# Minibinder variants against a STAS/SEC14 domain protein

The target was a STAS/SEC14 domain-containing protein from Flavobacteriaceae.

Target sequence: MGIINYFDLEDSELFVFDEFISNQIKEGVVIEPKHNELLNEYIQKLFSGKNMVYVSNRAKSYSVNPMIYTEAQKIPNLVAIAMIPDTALMRKNAEFEKEFYDKPYAIFENLNDAIRWVHQIVSKENAKDDVAREKNLKQGSESK

Starting binder: MTKKDREILARARDVISAYMEERNGDYEVVFHDADGEPFPEEAKKVQRELQRFVRRVHRRLRA

Computed backbone of the complex, before any changes:
């Protein structure tokens, strides 16, 4: 039996799954770099360095300082962002914000497609980590 | 049950059902406050409703 954790934070509702978090930002919030600090704290506590994806179900009207993506890129095991915008305007905003993020960022019409993509991305990144770990072990044992 | 509670339930049901459809498992739903301390009585009601929903979805998907 798995566990789904829920946190009611000041500015968002956070659902935590095995490979992703679903962060639903509350109405009228302006997301600033300090929100990334709190997010990083939860990611490290709950995933313990395992690769994971941030999923945003953009159902409420909120604003994002696009420079937050520079900070989000620094979270090592946050390997991708998935956005599910509710409106055409929110989709346009997400397309603009995508340009500030230098890791995979995908926009979906529904949660099921996003969750399938999450598994694909996490599996790919885990496989890359395993290959890198095996090369390091082989290089170490083959060193003169 | 408040309007806020019904909105939480609706959003939770959407993401949880989508997740369970893709992963097809049984799950416990656990609510936390920001400090991980006792959540309000209102949150316990929402948690119980979500747990009932999870059991219904799991039974349906198992069939």
């Amino acid at each position: 039996m798995g566990i789904i954790n829920y946190f009611d934070l000041e500015d968002s509702e956070l659902f935590v799954f095995d490979e992703f978090i679903s962060n639903q930002i509350k109405e009228g919030v302006v997301i600033e770099p300090k929100h990334n600090e709190l997010l990083n704290e939860y990611i490290q506590k709950l995933f313990s360095g395992k690769n994971m994806v941030y999923v945003s179900n953009r159902a409420k009207s909120y604003s994002v300082n696009p420079m937050i993506y520079t900070e989000a890129q620094k979270i090592p095991n946050l390997v991708a962002i998935a956005m599910i915008p509710d409106t055409a305007l929110m989709r346009k905003n997400a397309e603009f914000e995508k340009e500030f993020y230098d890791k995979p960022y995908a926009i979906f019409e529904n949660l099921n497609d996003a969750i399938r993509w999450v598994h694909q991305i996490v599996s790919k990144e885990n496989a890359k980590d395993d290959v890198a770990r095996e090369k390091n072990l082989k290089q170490g044992s083959e060193s003169k | 049950m408040t309007k806020k509670d019904r909105e939480i339930l609706a959003r939770a049901r959407d993401v949880i059902s989508a997740y369970m459809e893709e992963r097809n498992g049984d799950y416990e739903v656990v609510f936390h406050d920001a400090d991980g301390e006792p959540f309000p009585e209102e949150a316990k009601k929402v948690q119980r409703e979500l747990q009932r929903f999870v059991r219904r979805v799991h039974r349906r998907l198992r069939a």

All structures and binding effects described here were computed, and none was measured.

## The binder's pairing strand

Step 1 made Asp26Glu in the binder's strand, where aspartate had touched target Met1 and formed a backbone hydrogen bond with target Gly2. Predicted affinity was about the same, and the starting design stayed. Glutamate kept both interactions, as might be expected of a similar acid.

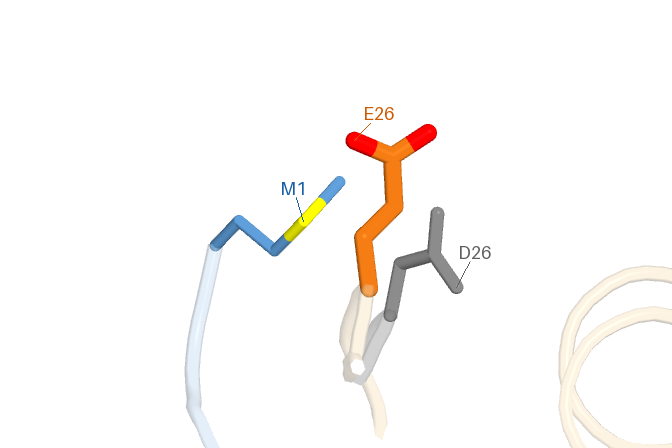
Asp26Glu beside target Met1, with the old side chain gray, the new one orange and the target blue. In every panel, a dashed line is a polar contact in that particular model; a bond that most other predictions lack is treated as absent in the text.

Step 2 tried Val30Glu, at a residue whose backbone paired with target Ile4 and Tyr6. The modelled interface was no better or worse, so valine remained. Glutamate added contact with target Ile3 and preserved the pairing, which probably depended little on the side chain.

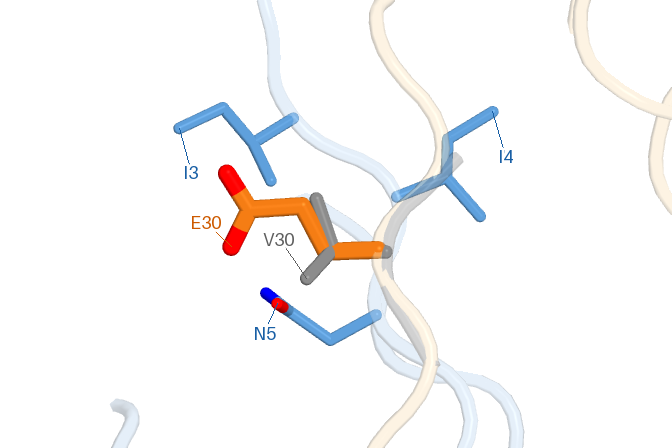
Val30Glu with target Ile3, Ile4 and Asn5.

## The first helix and the adjoining loop and strand

Step 3 combined Asp14Val in the first helix with Arg23Gln in the following loop. Asp14 had grazed target Leu111, while Arg23 had formed salt bridges with target Asp18 and Glu19. Predicted affinity was far lower, and the pair was dropped. The binder shifted, neither new residue held a steady target contact, and binder Ile16 and Tyr19 lost some packing. The step could not separate the mutations' effects.

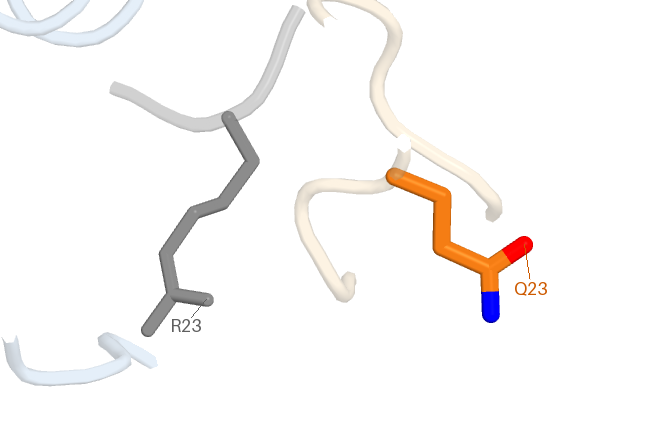
Arg23Gln, with the old binder laid onto the new pose and no target residue near enough to draw.

Step 4 made Tyr19Asn and Glu22Tyr in the helix. Tyr19 had lain against target Phe17, Phe20 and Ile115 and hydrogen-bonded to Asp18; Glu22 had hydrogen-bonded to target Asn112, touched Ile115 and formed a salt bridge with Arg116. The variant was predicted to bind far more weakly and was discarded. It could not be placed reliably on the target, possibly because asparagine was too small and polar to replace the ring.

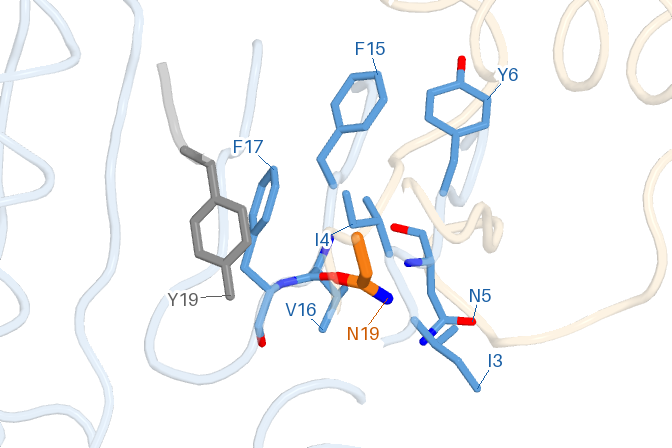
Tyr19Asn laid onto the earlier pose, with target residues including Ile4, Tyr6, Phe15 and Phe17.

Step 5 paired Glu22Asn, replacing the partner of target Asn112 and Arg116, with Glu28Ala, where the strand's backbone bonded to target Gly2 and Ile4. Predicted affinity barely moved, and neither was kept. Ala28 preserved the pairing, while Asn22 touched only target Ile115, suggesting that the polar bonds of binder Glu22 were dispensable.

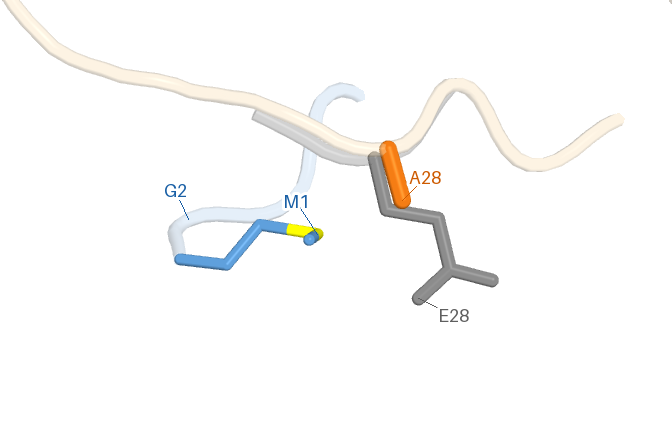
Glu28Ala with target Met1 and Gly2.

Step 6 applied Glu28Val and Val30Glu to strand residues paired with target Gly2, Ile4 and Tyr6. The modelled interface held level, leaving the start as the best design so far. Valine touched target Met1 and glutamate target Ile3, but the unchanged backbone bonds probably mattered more.

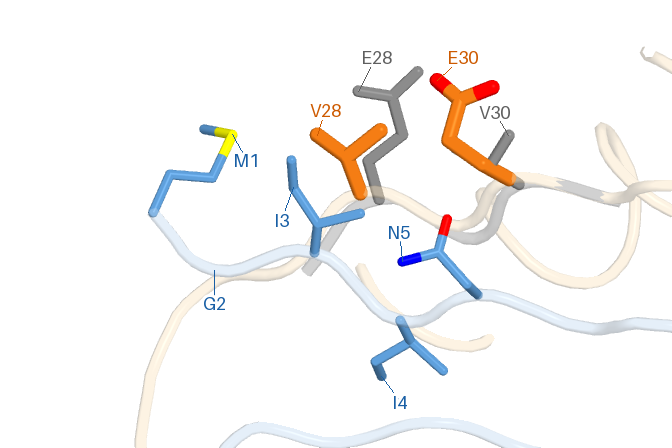
Glu28Val and Val30Glu along target Met1 through Asn5.

Step 7 introduced Ile16Glu and Arg23Met. From the helix, Ile16 had rested on target Ile4 and Phe17, and Arg23 had paired with target Asp18 and Glu19. The modelled interface deteriorated sharply, and both mutations were rejected. No dependable pose emerged. Forcing a charge against hydrophobic residues was a plausible cause, though not isolated.

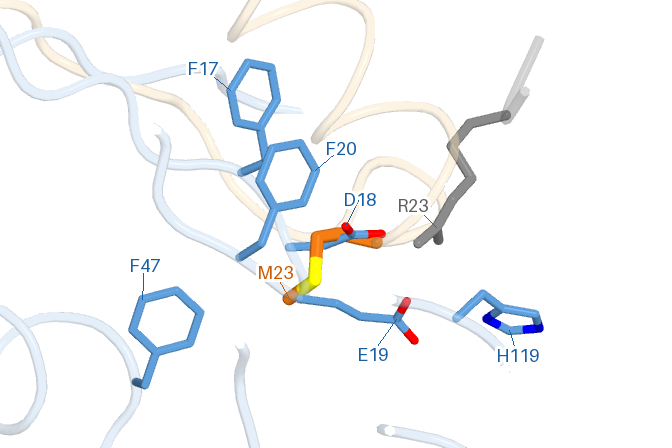
Arg23Met laid onto the earlier pose, with target residues including Asp18, Glu19 and His119.

Step 8 made Ile8Leu and Val15Leu in the helix. Ile8 had only brushed target Tyr6 and Glu13, while Val15 had met target Phe15, Phe17 and Leu111. Predicted affinity was higher, and this became the best design so far. Leu8 settled against target Tyr6 and Phe15, and Leu15 added target Ser22 to valine's contacts, although binder Ile16 lost target Phe17. Together the leucines probably filled this largely hydrophobic surface better.

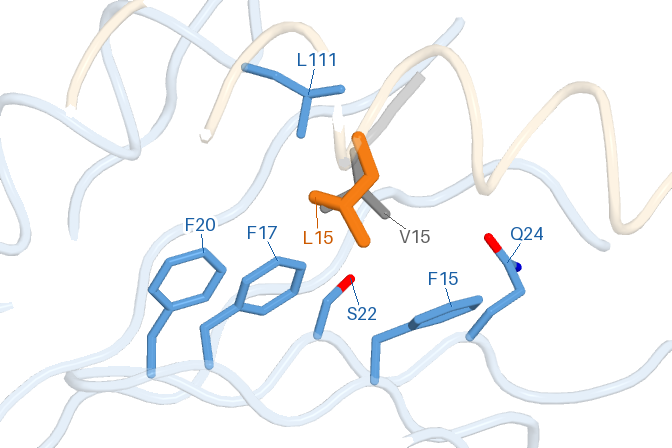
Val15Leu among target Phe15, Phe17, Phe20, Ser22, Gln24 and Leu111.

Step 9 combined Asn24Gly, at a loop residue without steady target contact, with Phe31Leu, where the strand touched target Tyr6. The variant was predicted to bind about as well and was not adopted. Leucine still reached target Tyr6, so a ring seemed unnecessary here. New backbone bonds to target Asp8 came alongside losses elsewhere.

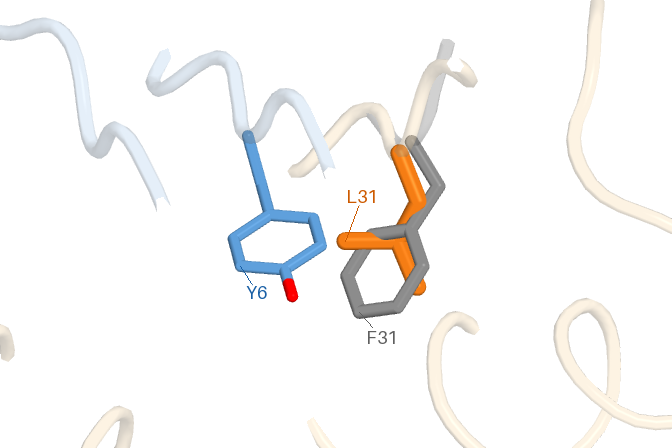
Phe31Leu beside target Tyr6.

Step 10 tested Arg23Gln alone, removing the charge facing target Asp18 and Glu19. Predicted affinity was essentially unchanged, and arginine stayed. Glutamine merely skimmed target Glu19 and His119, so the salt bridges appeared to add little. This cast suspicion on Asp14Val or the combination in step 3, although the binder had since changed.

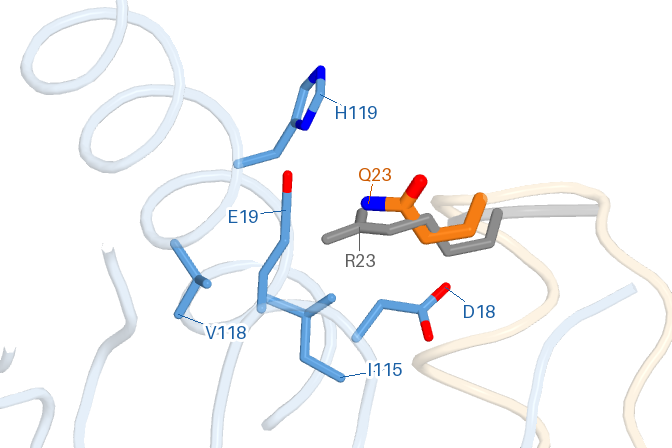
Arg23Gln with target Asp18, Glu19, Ile115, Val118 and His119.

Step 11 made Leu8Phe, where leucine had contacted target Tyr6 and Phe15. The modelled interface improved, and the mutation was carried forward. Phenylalanine kept those neighbours and added target Glu13, while binder Leu50 came against target Phe15. The broader ring likely covered this aromatic patch more fully than either aliphatic residue had.

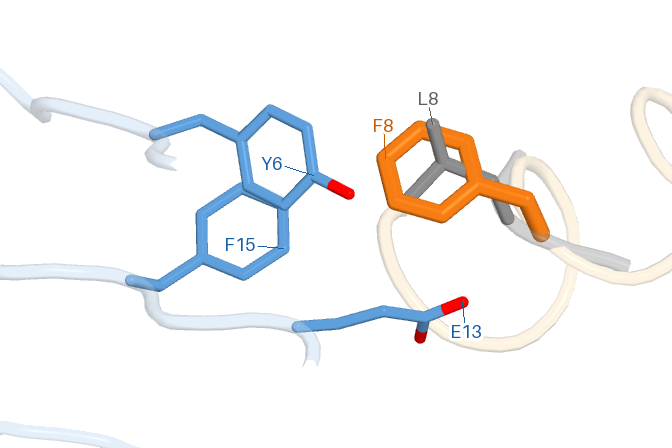
Leu8Phe with target Tyr6, Glu13 and Phe15.

## The second helix, the loops and the strand's end

Step 12 introduced Phe39Ala in a loop and Gln51Asn in the second helix; neither old residue had steadily touched the target. The pair was expected to enhance affinity and joined the best design so far. The new residues also lacked steady contacts, though binder Glu28 now touched target Met1 and binder His32 gained a backbone bond to target Asp8. Direct contacts did not explain the gain, and neither mutation could be credited alone.

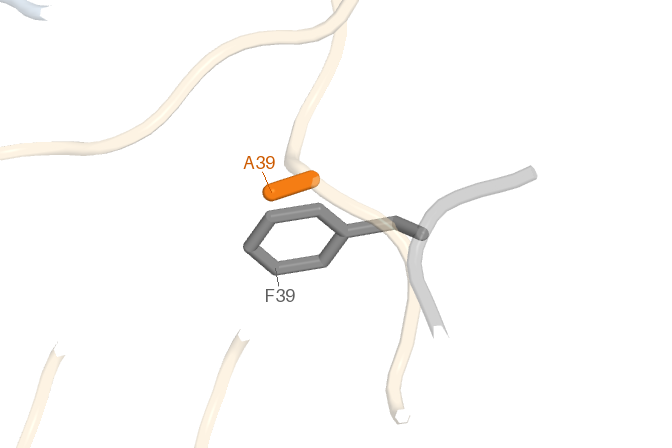
Phe39Ala, with no target residue near enough to draw.

Step 13 made Arg23Lys and His32Trp. Arg23 had engaged target Asp18, Glu19 and His119; His32 had contacted target Asn5 and Phe7 and paired with the backbone of Tyr6 and Asp8. Predicted affinity stayed similar, and neither was retained. Lysine kept only the salt bridge to target Asp18, while tryptophan reproduced histidine's contacts, suggesting room for a larger ring.

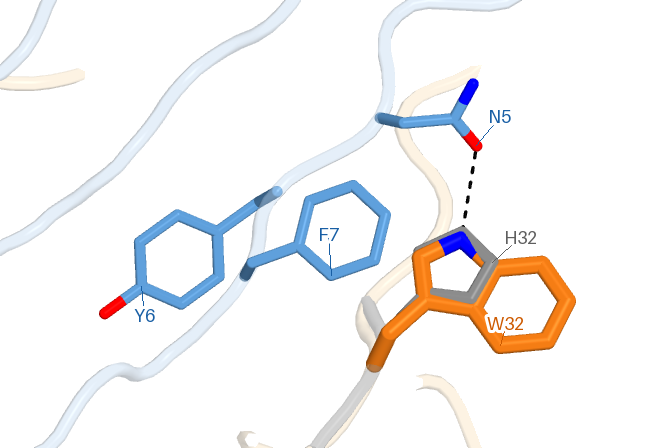
His32Trp with target Asn5, Tyr6 and Phe7.

Step 14 tried Leu50Glu in the second helix, where leucine had leaned on target Phe15. The mutation was expected to reduce affinity greatly and was dropped. Glutamate made no lasting target contact, and binder Ile16 lost target Phe17. A charge probably disrupted the hydrophobic cluster joining both helices to the target.

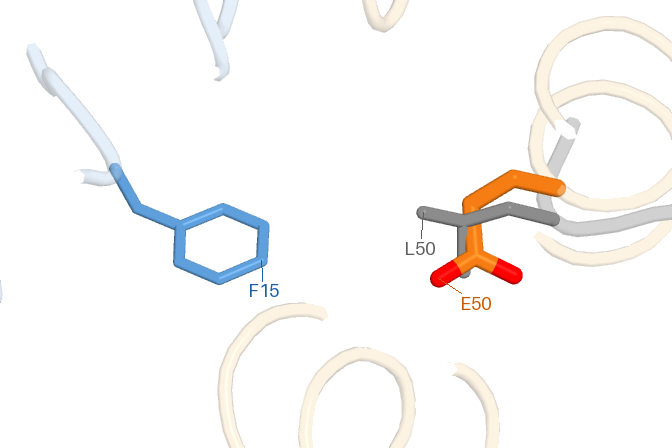
Leu50Glu beside target Phe15.

## The strand and helix against the target's sheet

Step 15 combined Tyr27Leu and Phe31Ile in the strand. Tyr27 had covered target Gly2 and Ile4, and Phe31 had touched target Tyr6. Predicted affinity was much lower, so both rings stayed. The replacements kept those partners, but binder Ile16 lost target Ile4 and Phe17, and binder Phe8 lost target Glu13. One or both mutations may have unsettled the neighbouring helix.

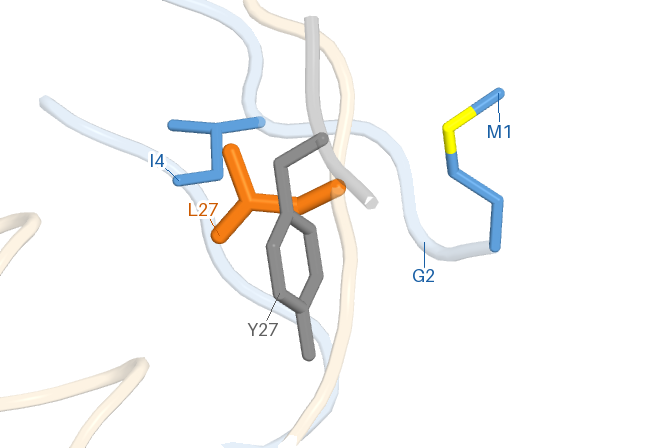
Tyr27Leu with target Met1, Gly2 and Ile4.

Step 16 made Leu15Phe in the first helix, where leucine had contacted target Phe15, Phe17 and Ser22. The variant was predicted to bind more weakly and was set aside. The ring gained target Phe20, Val55, Asn57 and Leu111 but left target Phe15, and binder Ile16, Tyr19 and Leu50 each lost packing. It seemed too bulky to fit without displacing its neighbours.

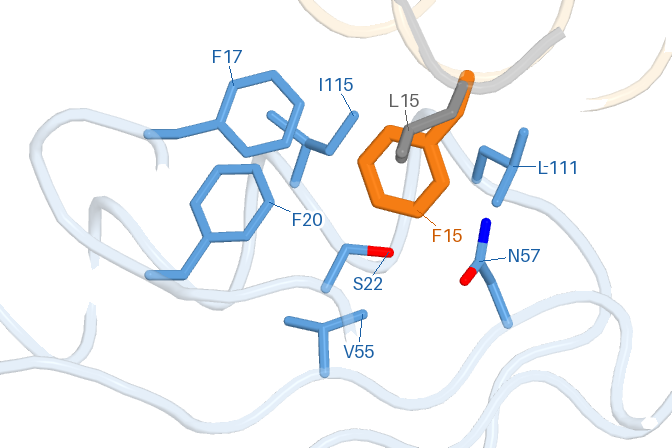
Leu15Phe among target residues including Phe17, Phe20, Ser22, Val55, Asn57 and Leu111.

Step 17 tested Glu28Val alone, where glutamate had touched target Met1 and paired with Gly2 and Ile4. The modelled interface was comparable, and glutamate remained. Valine added target Ile3 and kept the backbone bonds, again suggesting that the main chain did the work here.

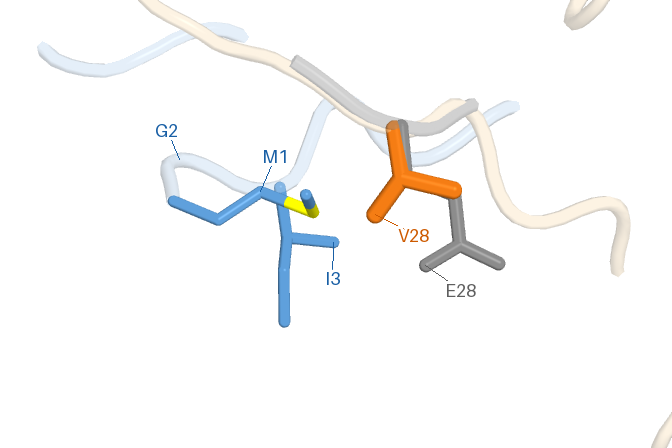
Glu28Val with target Met1, Gly2 and Ile3.

Step 18 introduced Ala12Lys and Leu15Glu in the helix. Both old residues had touched target Phe15, with leucine also reaching target Phe17 and Ser22. Predicted affinity was lower, and the pair was rejected. Lysine formed a salt bridge with target Glu13 and a hydrogen bond with Gln24. Glutamate hydrogen-bonded to target Ser22 but left both phenylalanines, and binder Ile16 lost its packing. The polar bonds apparently could not repay the lost hydrophobic contact.

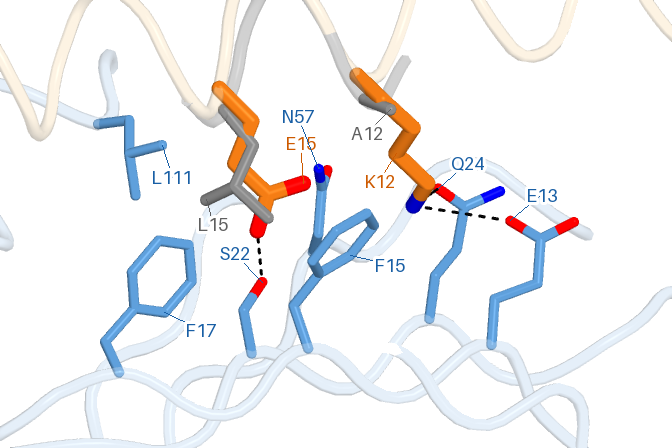
Ala12Lys and Leu15Glu with target residues including Glu13, Phe15, Phe17, Ser22 and Gln24.

Step 19 made Ala12Trp and Glu28Trp. Alanine had sat against target Phe15, and glutamate along target Met1, Gly2 and Ile4. The modelled interface deteriorated, and neither mutation was kept. Trp28 preserved glutamate's contacts, while Trp12 added target Glu13, Ser22 and Gln24. Binder Leu15 and Ile16 both lost packing, perhaps because bulk at position 12 propped the helix away, though that mutation was not tested alone.

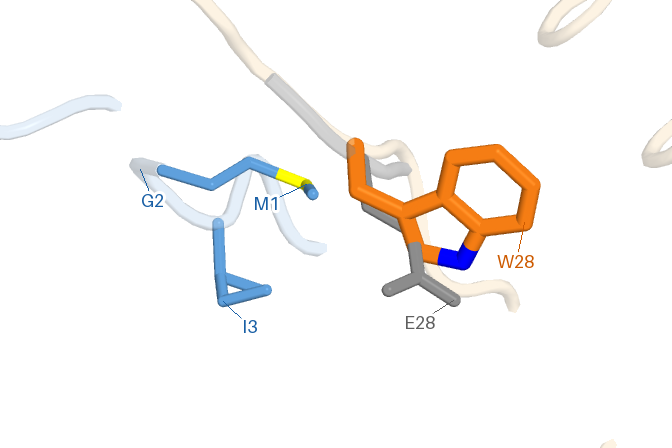
Glu28Trp with target Met1, Gly2 and Ile3.

## The whole interface

The best design overall came from step 12. It carried Ile8Phe, Val15Leu, Phe39Ala and Gln51Asn, and was predicted to bind far more tightly than the start, with a confidently modelled interface.

Final binder: MTKKDREFLARARDLISAYMEERNGDYEVVFHDADGEPAPEEAKKVQRELNRFVRRVHRRLRA

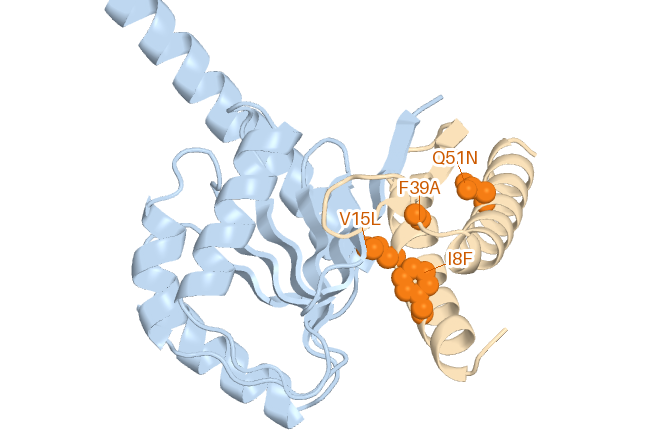
The final complex, with the target pale blue, the binder pale orange and side chains differing from the start as orange spheres.

The predictions favored a binder strand paired with the target's backbone from Gly2 to Asp8, beside a closely fitted hydrophobic face over target Ile4, Tyr6, Phe15 and Phe17. On the binder, that face did best with an aromatic ring at 8, a small residue at 12, a medium aliphatic residue at 15 and hydrophobic residues at 16 and 50. Binder Asp14, Tyr19 and Tyr27 seemed worth preserving, although the evidence for them, as for Ala12 and Ile16, came only from paired mutations. Binder Ala39 and Asn51 were favored together, for unclear reasons.

Binder positions 26, 28, 30 and 32 tolerated substitutions that left the backbone pairing intact, and the salt bridges at 22 and 23 appeared optional. The predictions disfavored charges within the hydrophobic face, and bulky side chains that gained contacts at their neighbours' expense.